# Fitting antibody loops to a Paenibacillus antitoxin domain

How do you grip a surface that is greasy in some places and charged in others? This site mixes aromatic and aliphatic side chains with acids, bases and exposed backbone, so a binder must cover the hydrocarbon without stranding the polar groups. It belongs to an antitoxin Xre/MbcA/ParS-like toxin-binding domain-containing protein from Paenibacillus.

Target sequence: MELDVFLKAYKEENWKDYLEFCRGANVDYKTQLGEITLPEDIAVVLCYRFGENEATKWLHKQVPALGNIQPKELLSNERGQNILRAVLMRLPD

Starting antibody Fv: VH: QVQLVESGGGVVQPGRSLRLSCAASGFTFSEKAMHWVRQAPGKGLEWVAIIRFRRNRKYYADSVKGRFTISRDNSKNTLHLQMNSLRAEDTAIYYCARDTFIELGGDSYYVIDVWGQGTTVTVSS VL: QSVLTQPPSVSEAPRQRVTISCSGSSSNIGGYYINWYQQFPGKAPKLLIYYNNKRPSGVSDRFSGSKSGTSASLAISGLQSEDEAYYYCAARKRFYFRVVFGGGTKLTVL

Computed backbone of the complex, before any changes:
Amino acid sequence: MELDVFLKAYKEENWKDYLEFCRGANVDYKTQLGEITLPEDIAVVLCYRFGENEATKWLHKQVPALGNIQPKELLSNERGQNILRAVLMRLPD
Amino acid sequence: QVQLVESGGGVVQPGRSLRLSCAASGFTFSEKAMHWVRQAPGKGLEWVAIIRFRRNRKYYADSVKGRFTISRDNSKNTLHLQMNSLRAEDTAIYYCARDTFIELGGDSYYVIDVWGQGTTVTVSS
Amino acid sequence: QSVLTQPPSVSEAPRQRVTISCSGSSSNIGGYYINWYQQFPGKAPKLLIYYNNKRPSGVSDRFSGSKSGTSASLAISGLQSEDEAYYYCAARKRFYFRVVFGGGTKLTVL
């Protein structure tokens, strides 16, 4: 229910703009963070936002804004991945 | 009361350096991105640089890239602008400005909401 | 890249309404949100309108903003002599750090 707010706010064109911005920063990224395999676009943004080590930690945290689920749980399907994309666009930076 | 106070401006010859400072008070400085914005005499506003707070990422206008360095000292609530290789076109009032993150419904964005009084830099022979 | 065009000056009589335009160098400022700043001579800019049409606390409802796909406008109703100032639009793309300022408009109240 709370997660549907993020999905409702998600717009693919905004994500593509944000991804382009993050790629422009030319930050190193990995699509494999520990045991977690990430879609490339999410890996780019995550490593831009957190760096590799803190991104790995964040994926395992119970995040209150997500109803105390771990962000890695959202990776299992496209709906969850879009929720994660929306969340990454809304975090203060 | 939120306040930003710039200092360090002056008159210098082309090719020289200046370092500007901005003292911040009345808010949690370490949680805000900060900008420098300048205004040449009789001209409009021109964005110069931003420093973010989470990873201290820095971004510059093309006109100053490679010559200017933005930095911050969160322990002293100060923002700095190191200006090297100054040119006549760098002559301006330099403003320190606070960037605020706003969330409205399903959208979010940044806005410059507080400005300092400015400090004047004049580059002439 | 993007250039924001404003008229260099506008003037209007007291108690009338004036509109200041802000348009992109391309035909579309879609994907951008517009802020407006008021600047009195010798003073720092002050945030007047944000997110196209929102007013900060303490800003009179005589000031209003709007945005279409091709331009944005600041409207000032009930003009007063203390409204004489420079007005700048500023465009910001969501997530981007860069701020693009318009050239500014000098408002004179005759």

Residues are numbered sequentially along each chain, not by an antibody numbering scheme. Nothing was measured in a lab; the structures and the effect of every mutation were computed.

In the starting design, the heavy-chain CDR-H2 loop lay against target Y48, F50, P92 and D93, while CDR-H3 engaged R90, P92 and D93. The light-chain CDR-L3 loop covered target N14, D17, Y18, F21 and M89. Each mutant was built on, and compared with, the best design so far: the incumbent.

## 1. Heavy-chain G106Y + light-chain F97H

Heavy-chain G106 only grazed target A9 and R90, while light-chain F97 rested on target F21. Together, the mutations raised predicted affinity, and this mutant became the incumbent.

Y106 packed against target K8 and A9, and its backbone hydrogen-bonded to R90. H97 hardly reached F21, and two links disappeared: heavy-chain R52's hydrogen bond to target Y48 and light-chain K93's salt bridge to target D17. The added ring may have outweighed those losses, but neither mutation was tested alone.

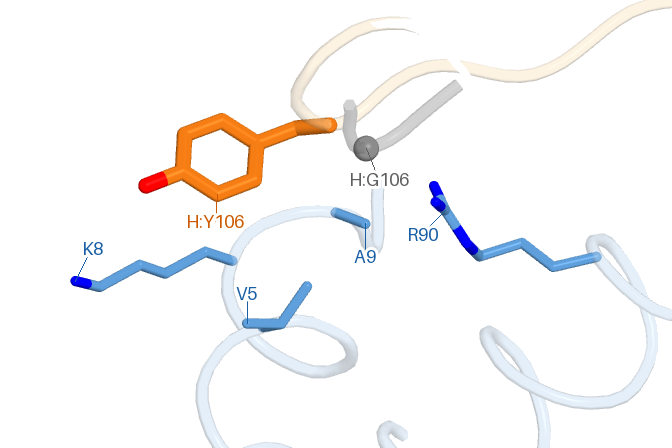
Heavy-chain G106Y near target K8, A9 and R90, with the old side chain gray, the new one orange and target residues blue. In every panel, a dashed line is a polar contact in that particular model; only those that persist from model to model count as bonds in the text.

## 2. Heavy-chain D107Y

D107 made only glancing contact with target R90. Tyrosine here brought a predicted loss and was dropped.

The ring merely brushed target K11, N14 and R90. Heavy-chain G105 gained a backbone hydrogen bond to R90, but heavy-chain F101 stopped packing on it. An acid may suit these basic surroundings better than a ring with nowhere to settle.

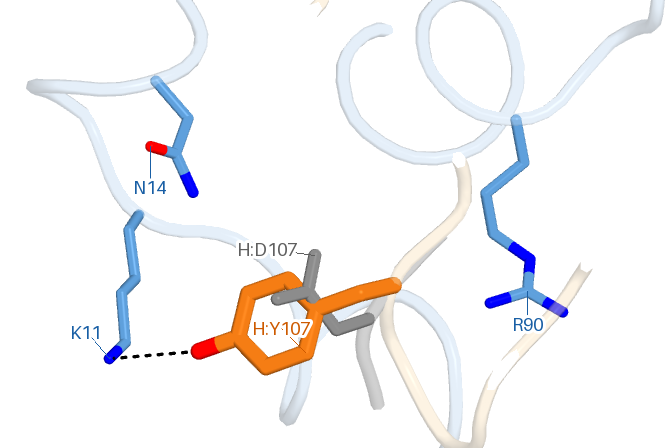
Heavy-chain D107Y beside target K11, N14 and R90.

## 3. Light-chain F95A

F95 nestled against target Y18 and M89. Predicted binding was reduced with alanine, so the incumbent stayed.

The mutant could not be placed reliably on the target. A methyl group probably covers too little of this hydrophobic patch.

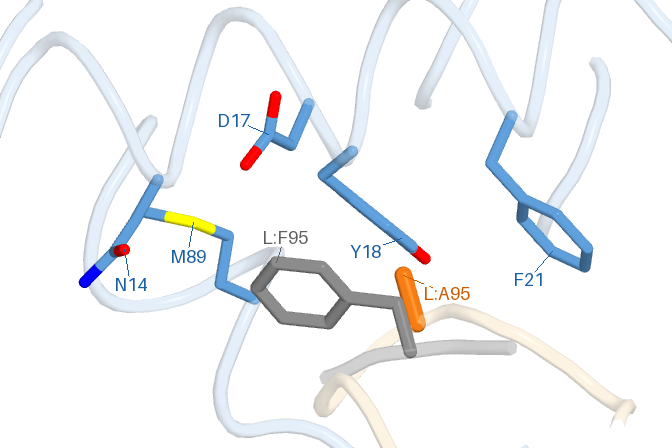
Light-chain F95A with target Y18, F21 and M89.

## 4. Heavy-chain R55Y

R55 lay along target R49 and F50 and hydrogen-bonded to the F50 backbone. The swap was computed to be unfavorable and was discarded.

No dependable binding geometry emerged. Arginine offers backbone carbonyls several donors on a flexible stalk, which a rigid tyrosine may be unable to imitate.

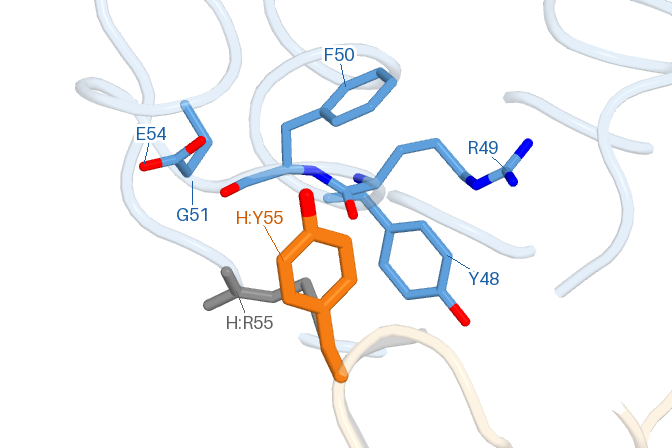
Heavy-chain R55Y, laid onto the earlier design's pose, near target R49, F50 and G51.

## 5. Heavy-chain Y59I + light-chain F95M

Heavy-chain Y59 hydrogen-bonded to target Y48, and light-chain F95 sat on target Y18 and M89. Predicted affinity was lower for the pair, and neither was kept.

M95 held the same two partners, while I59 traded the hydrogen bond for packing on target F21. Light-chain K93 and Y96 also picked up contacts with target D17. The missing hydroxyl is a plausible cost, though methionine may share the blame.

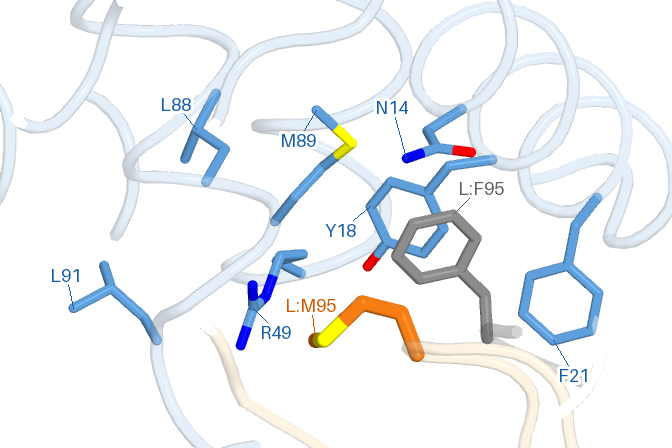
Light-chain F95M among target Y18, F21 and M89.

## 6. Light-chain Y96F

Y96 leaned on target F21. Removing its hydroxyl left predicted binding essentially unchanged, and the incumbent kept its tyrosine.

F96 packed on F21 too, suggesting that the ring does the work here.

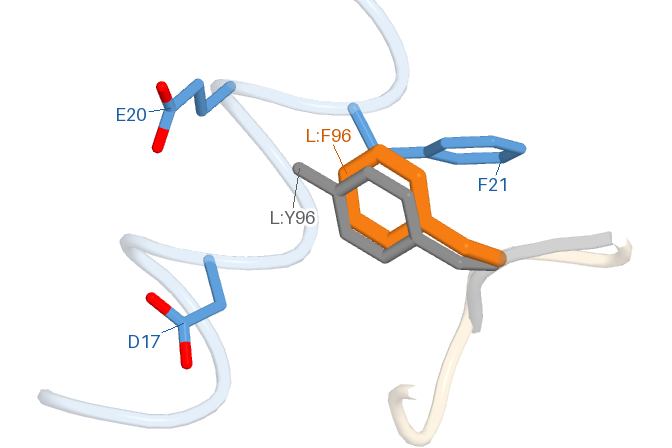
Light-chain Y96F beside target D17, E20 and F21.

## 7. Heavy-chain F53K + light-chain F95L

Heavy-chain F53 covered target P92 and D93; light-chain F95 covered target Y18 and M89. The combination was expected to reduce affinity and went no further.

Its position on the target was uncertain. Lysine might seem a natural partner for D93, but it gives up a flat face against proline, and leucine offers less surface than phenylalanine. Either change could be responsible.

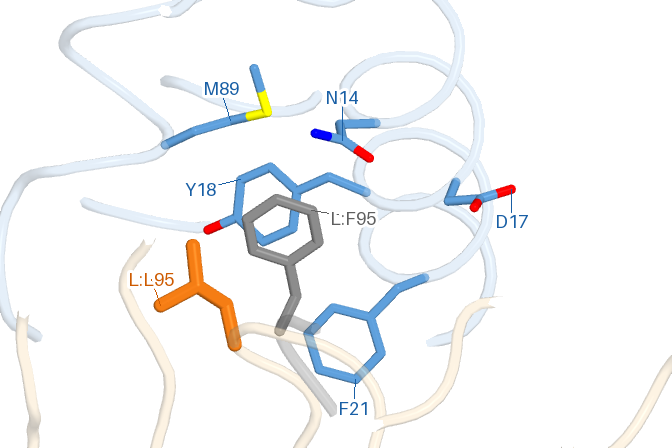
Light-chain F95L near target Y18, F21 and M89.

## 8. Heavy-chain R57S

R57 packed on target Y48 and hydrogen-bonded to its backbone. Serine gave a predicted loss, so arginine remained.

The model found no convincing arrangement for the complex. Serine can donate a hydrogen bond, but is probably too short to make this one or to cover the ring.

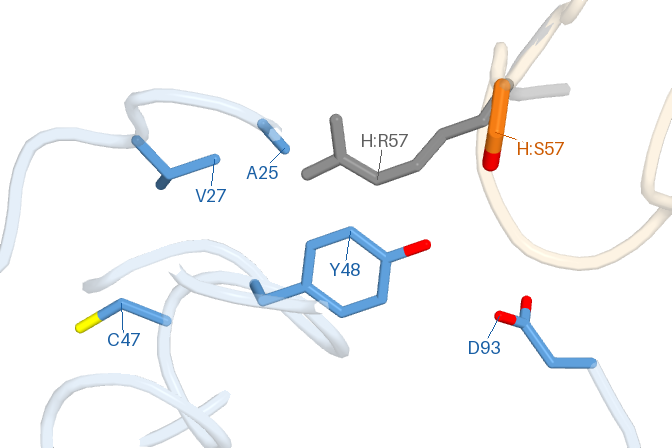
Heavy-chain R57S, overlaid on the earlier design's pose, near target C47, Y48 and D93.

## 9. Heavy-chain R57D

The same arginine, with its two holds on target Y48, was changed to aspartate. Predicted affinity was far lower, and the mutation was rejected.

Again the docking was unresolved. Aspartate is short, like serine, and would also present negative charge to a backbone carbonyl and nearby target D93, which could explain the steeper fall.

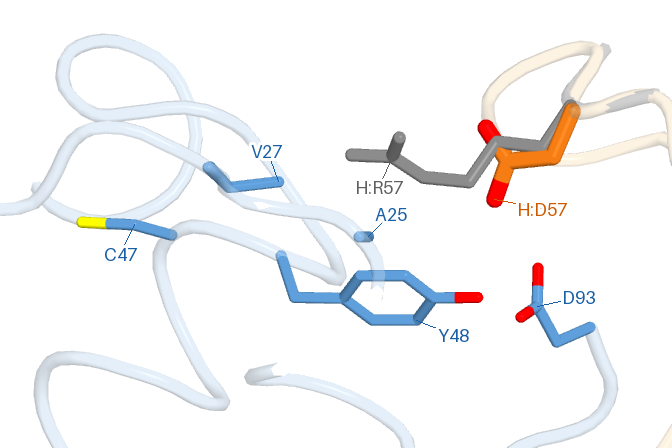
Heavy-chain R57D, overlaid on the earlier design's pose, with target C47, Y48 and D93.

## 10. Heavy-chain R55G

Glycine replaced the arginine that packed on target R49 and F50 and bonded to the F50 backbone. A large predicted loss left the incumbent in place.

No trustworthy structure resulted. Glycine removes both the donors and the packing surface, and may loosen the loop; tyrosine had at least retained bulk.

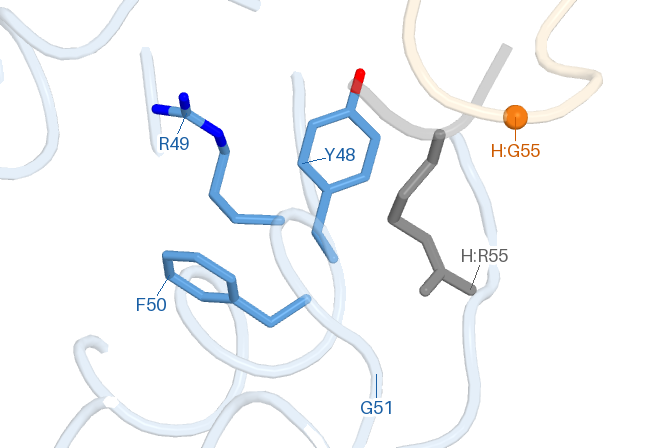
Heavy-chain R55G near target R49, F50 and G51.

## 11. Heavy-chain N56G

N56 had no persistent contact with the target. With glycine, predicted binding was improved, making this the new incumbent.

G56 had no steady partner either, so contacts do not explain the gain. Glycine tolerates unusual backbone angles and may ease the turn between heavy-chain R55 and R57.

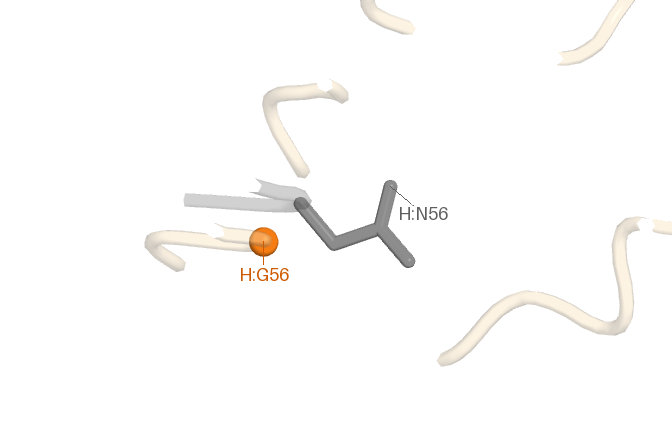
Heavy-chain N56G, with no target residue close enough to draw.

## 12. Heavy-chain Y110F

Y110 hydrogen-bonded to the backbone of target D93. Deleting its hydroxyl was computed to be unfavorable, and the mutant was set aside.

F110 packed on target P92 instead. The backbones of heavy-chain F53 and R54 gained hydrogen bonds to D93, while light-chain F95 lost contact with target F21. Unlike the hydroxyl of light-chain Y96, this one appears to matter.

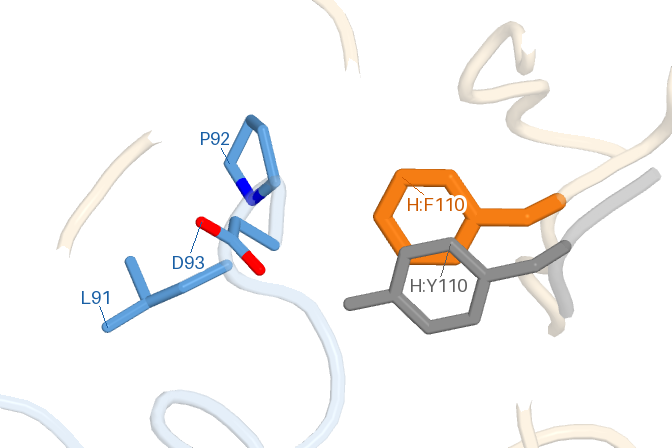
Heavy-chain Y110F beside target L91, P92 and D93.

## 13. Heavy-chain Y59R + light-chain F95L

Heavy-chain Y59 bonded to target Y48, and light-chain F95 now spanned target Y18, F21 and M89. Replacing both was expected to reduce affinity sharply, so the incumbent stood.

The predicted complex was too uncertain to read. Arginine may not reproduce tyrosine's hydrogen-bond geometry, and leucine may underfill the patch, but their effects cannot be separated.

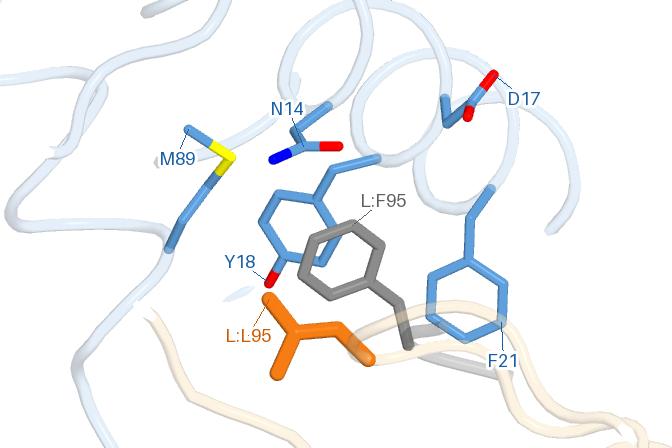
Light-chain F95L facing target Y18, F21 and M89.

## 14. Heavy-chain Y59I

This time Y59, the partner of target Y48, was changed alone. Predicted binding was greatly reduced, and tyrosine was retained.

The mutant had no well-defined placement. Isoleucine lacks both ring and hydroxyl, so either could matter. Mutant 5 suffered less with the same mutation, but it also carried light-chain F95M and came from an earlier incumbent.

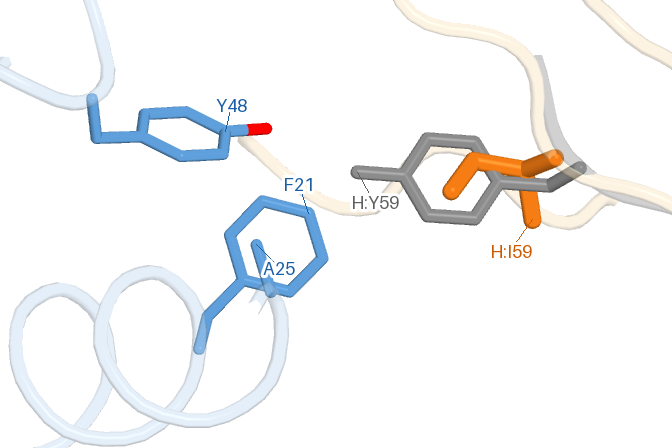
Heavy-chain Y59I near target F21, A25 and Y48.

## 15. Heavy-chain G105E

G105 hydrogen-bonded through its backbone to target R90. Glutamate produced a predicted gain and joined the incumbent.

E105 only skimmed target V5 and R90, and heavy-chain L104 took over the backbone bond. Heavy-chain E103 lost its salt bridge to R90, and light-chain F95 its packing on target F21. These contacts offer no clear explanation, though extra negative charge near R90 might help.

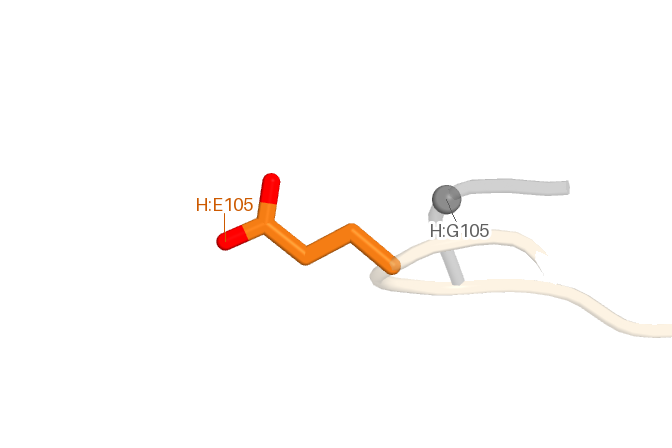
Heavy-chain G105E, with no target residue near enough to show.

## 16. Heavy-chain R54I

R54 hydrogen-bonded to the backbone of target P92 but sat close to target R49, another positive charge. Predicted affinity was higher with isoleucine, which was carried forward.

I54 packed on target D93, and both its backbone and that of heavy-chain F53 hydrogen-bonded to that residue. Heavy-chain R55 moved its backbone partner from target F50 to C47 and packed on G51. Relief of charge repulsion probably helped the loop settle.

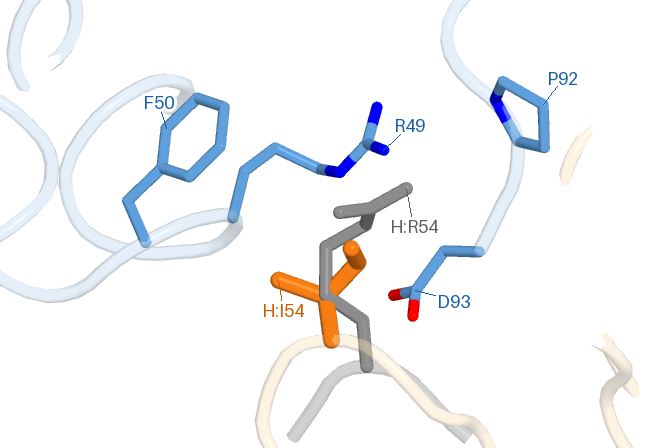
Heavy-chain R54I among target R49, F50, P92 and D93.

## What this target wants

The best design combined heavy-chain R54I + N56G + G105E + G106Y with light-chain F97H. Its predicted affinity was far higher than at the start, and its interface was confidently modelled, again showing heavy-chain E103 paired with target R90.

Final design: VH: QVQLVESGGGVVQPGRSLRLSCAASGFTFSEKAMHWVRQAPGKGLEWVAIIRFIRGRKYYADSVKGRFTISRDNSKNTLHLQMNSLRAEDTAIYYCARDTFIELEYDSYYVIDVWGQGTTVTVSS VL: QSVLTQPPSVSEAPRQRVTISCSGSSSNIGGYYINWYQQFPGKAPKLLIYYNNKRPSGVSDRFSGSKSGTSASLAISGLQSEDEAYYYCAARKRFYHRVVFGGGTKLTVL

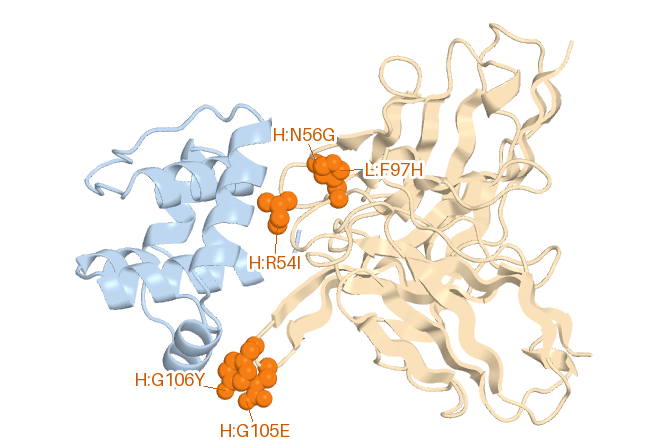
The final complex, with the target pale blue, the binder pale orange and side chains that differ from the start as orange spheres.

On the heavy chain, the predictions favor long hydrogen-bond donors, R55 and R57, against the target backbone around C47 to F50. They favor tyrosines at 59 and 110, bonding to target Y48 and D93, a neutral isoleucine at 54 and glycine at 56. Acids at 103, 105 and 107 appear to suit the region around target R90. With less direct evidence, they support rings at 53 and 101 against target P92, and at 106 against K8 and A9.

On the light chain, they favor a large hydrophobic side chain at 95 over target Y18 and M89; no design lacking that phenylalanine matched its incumbent. Either tyrosine or phenylalanine serves at 96 against target F21.

They argue against shortening heavy-chain R55 or R57, especially with an acid at 57, against stripping the hydroxyl from heavy-chain Y110, and against a positive charge at heavy-chain 54 beside target R49.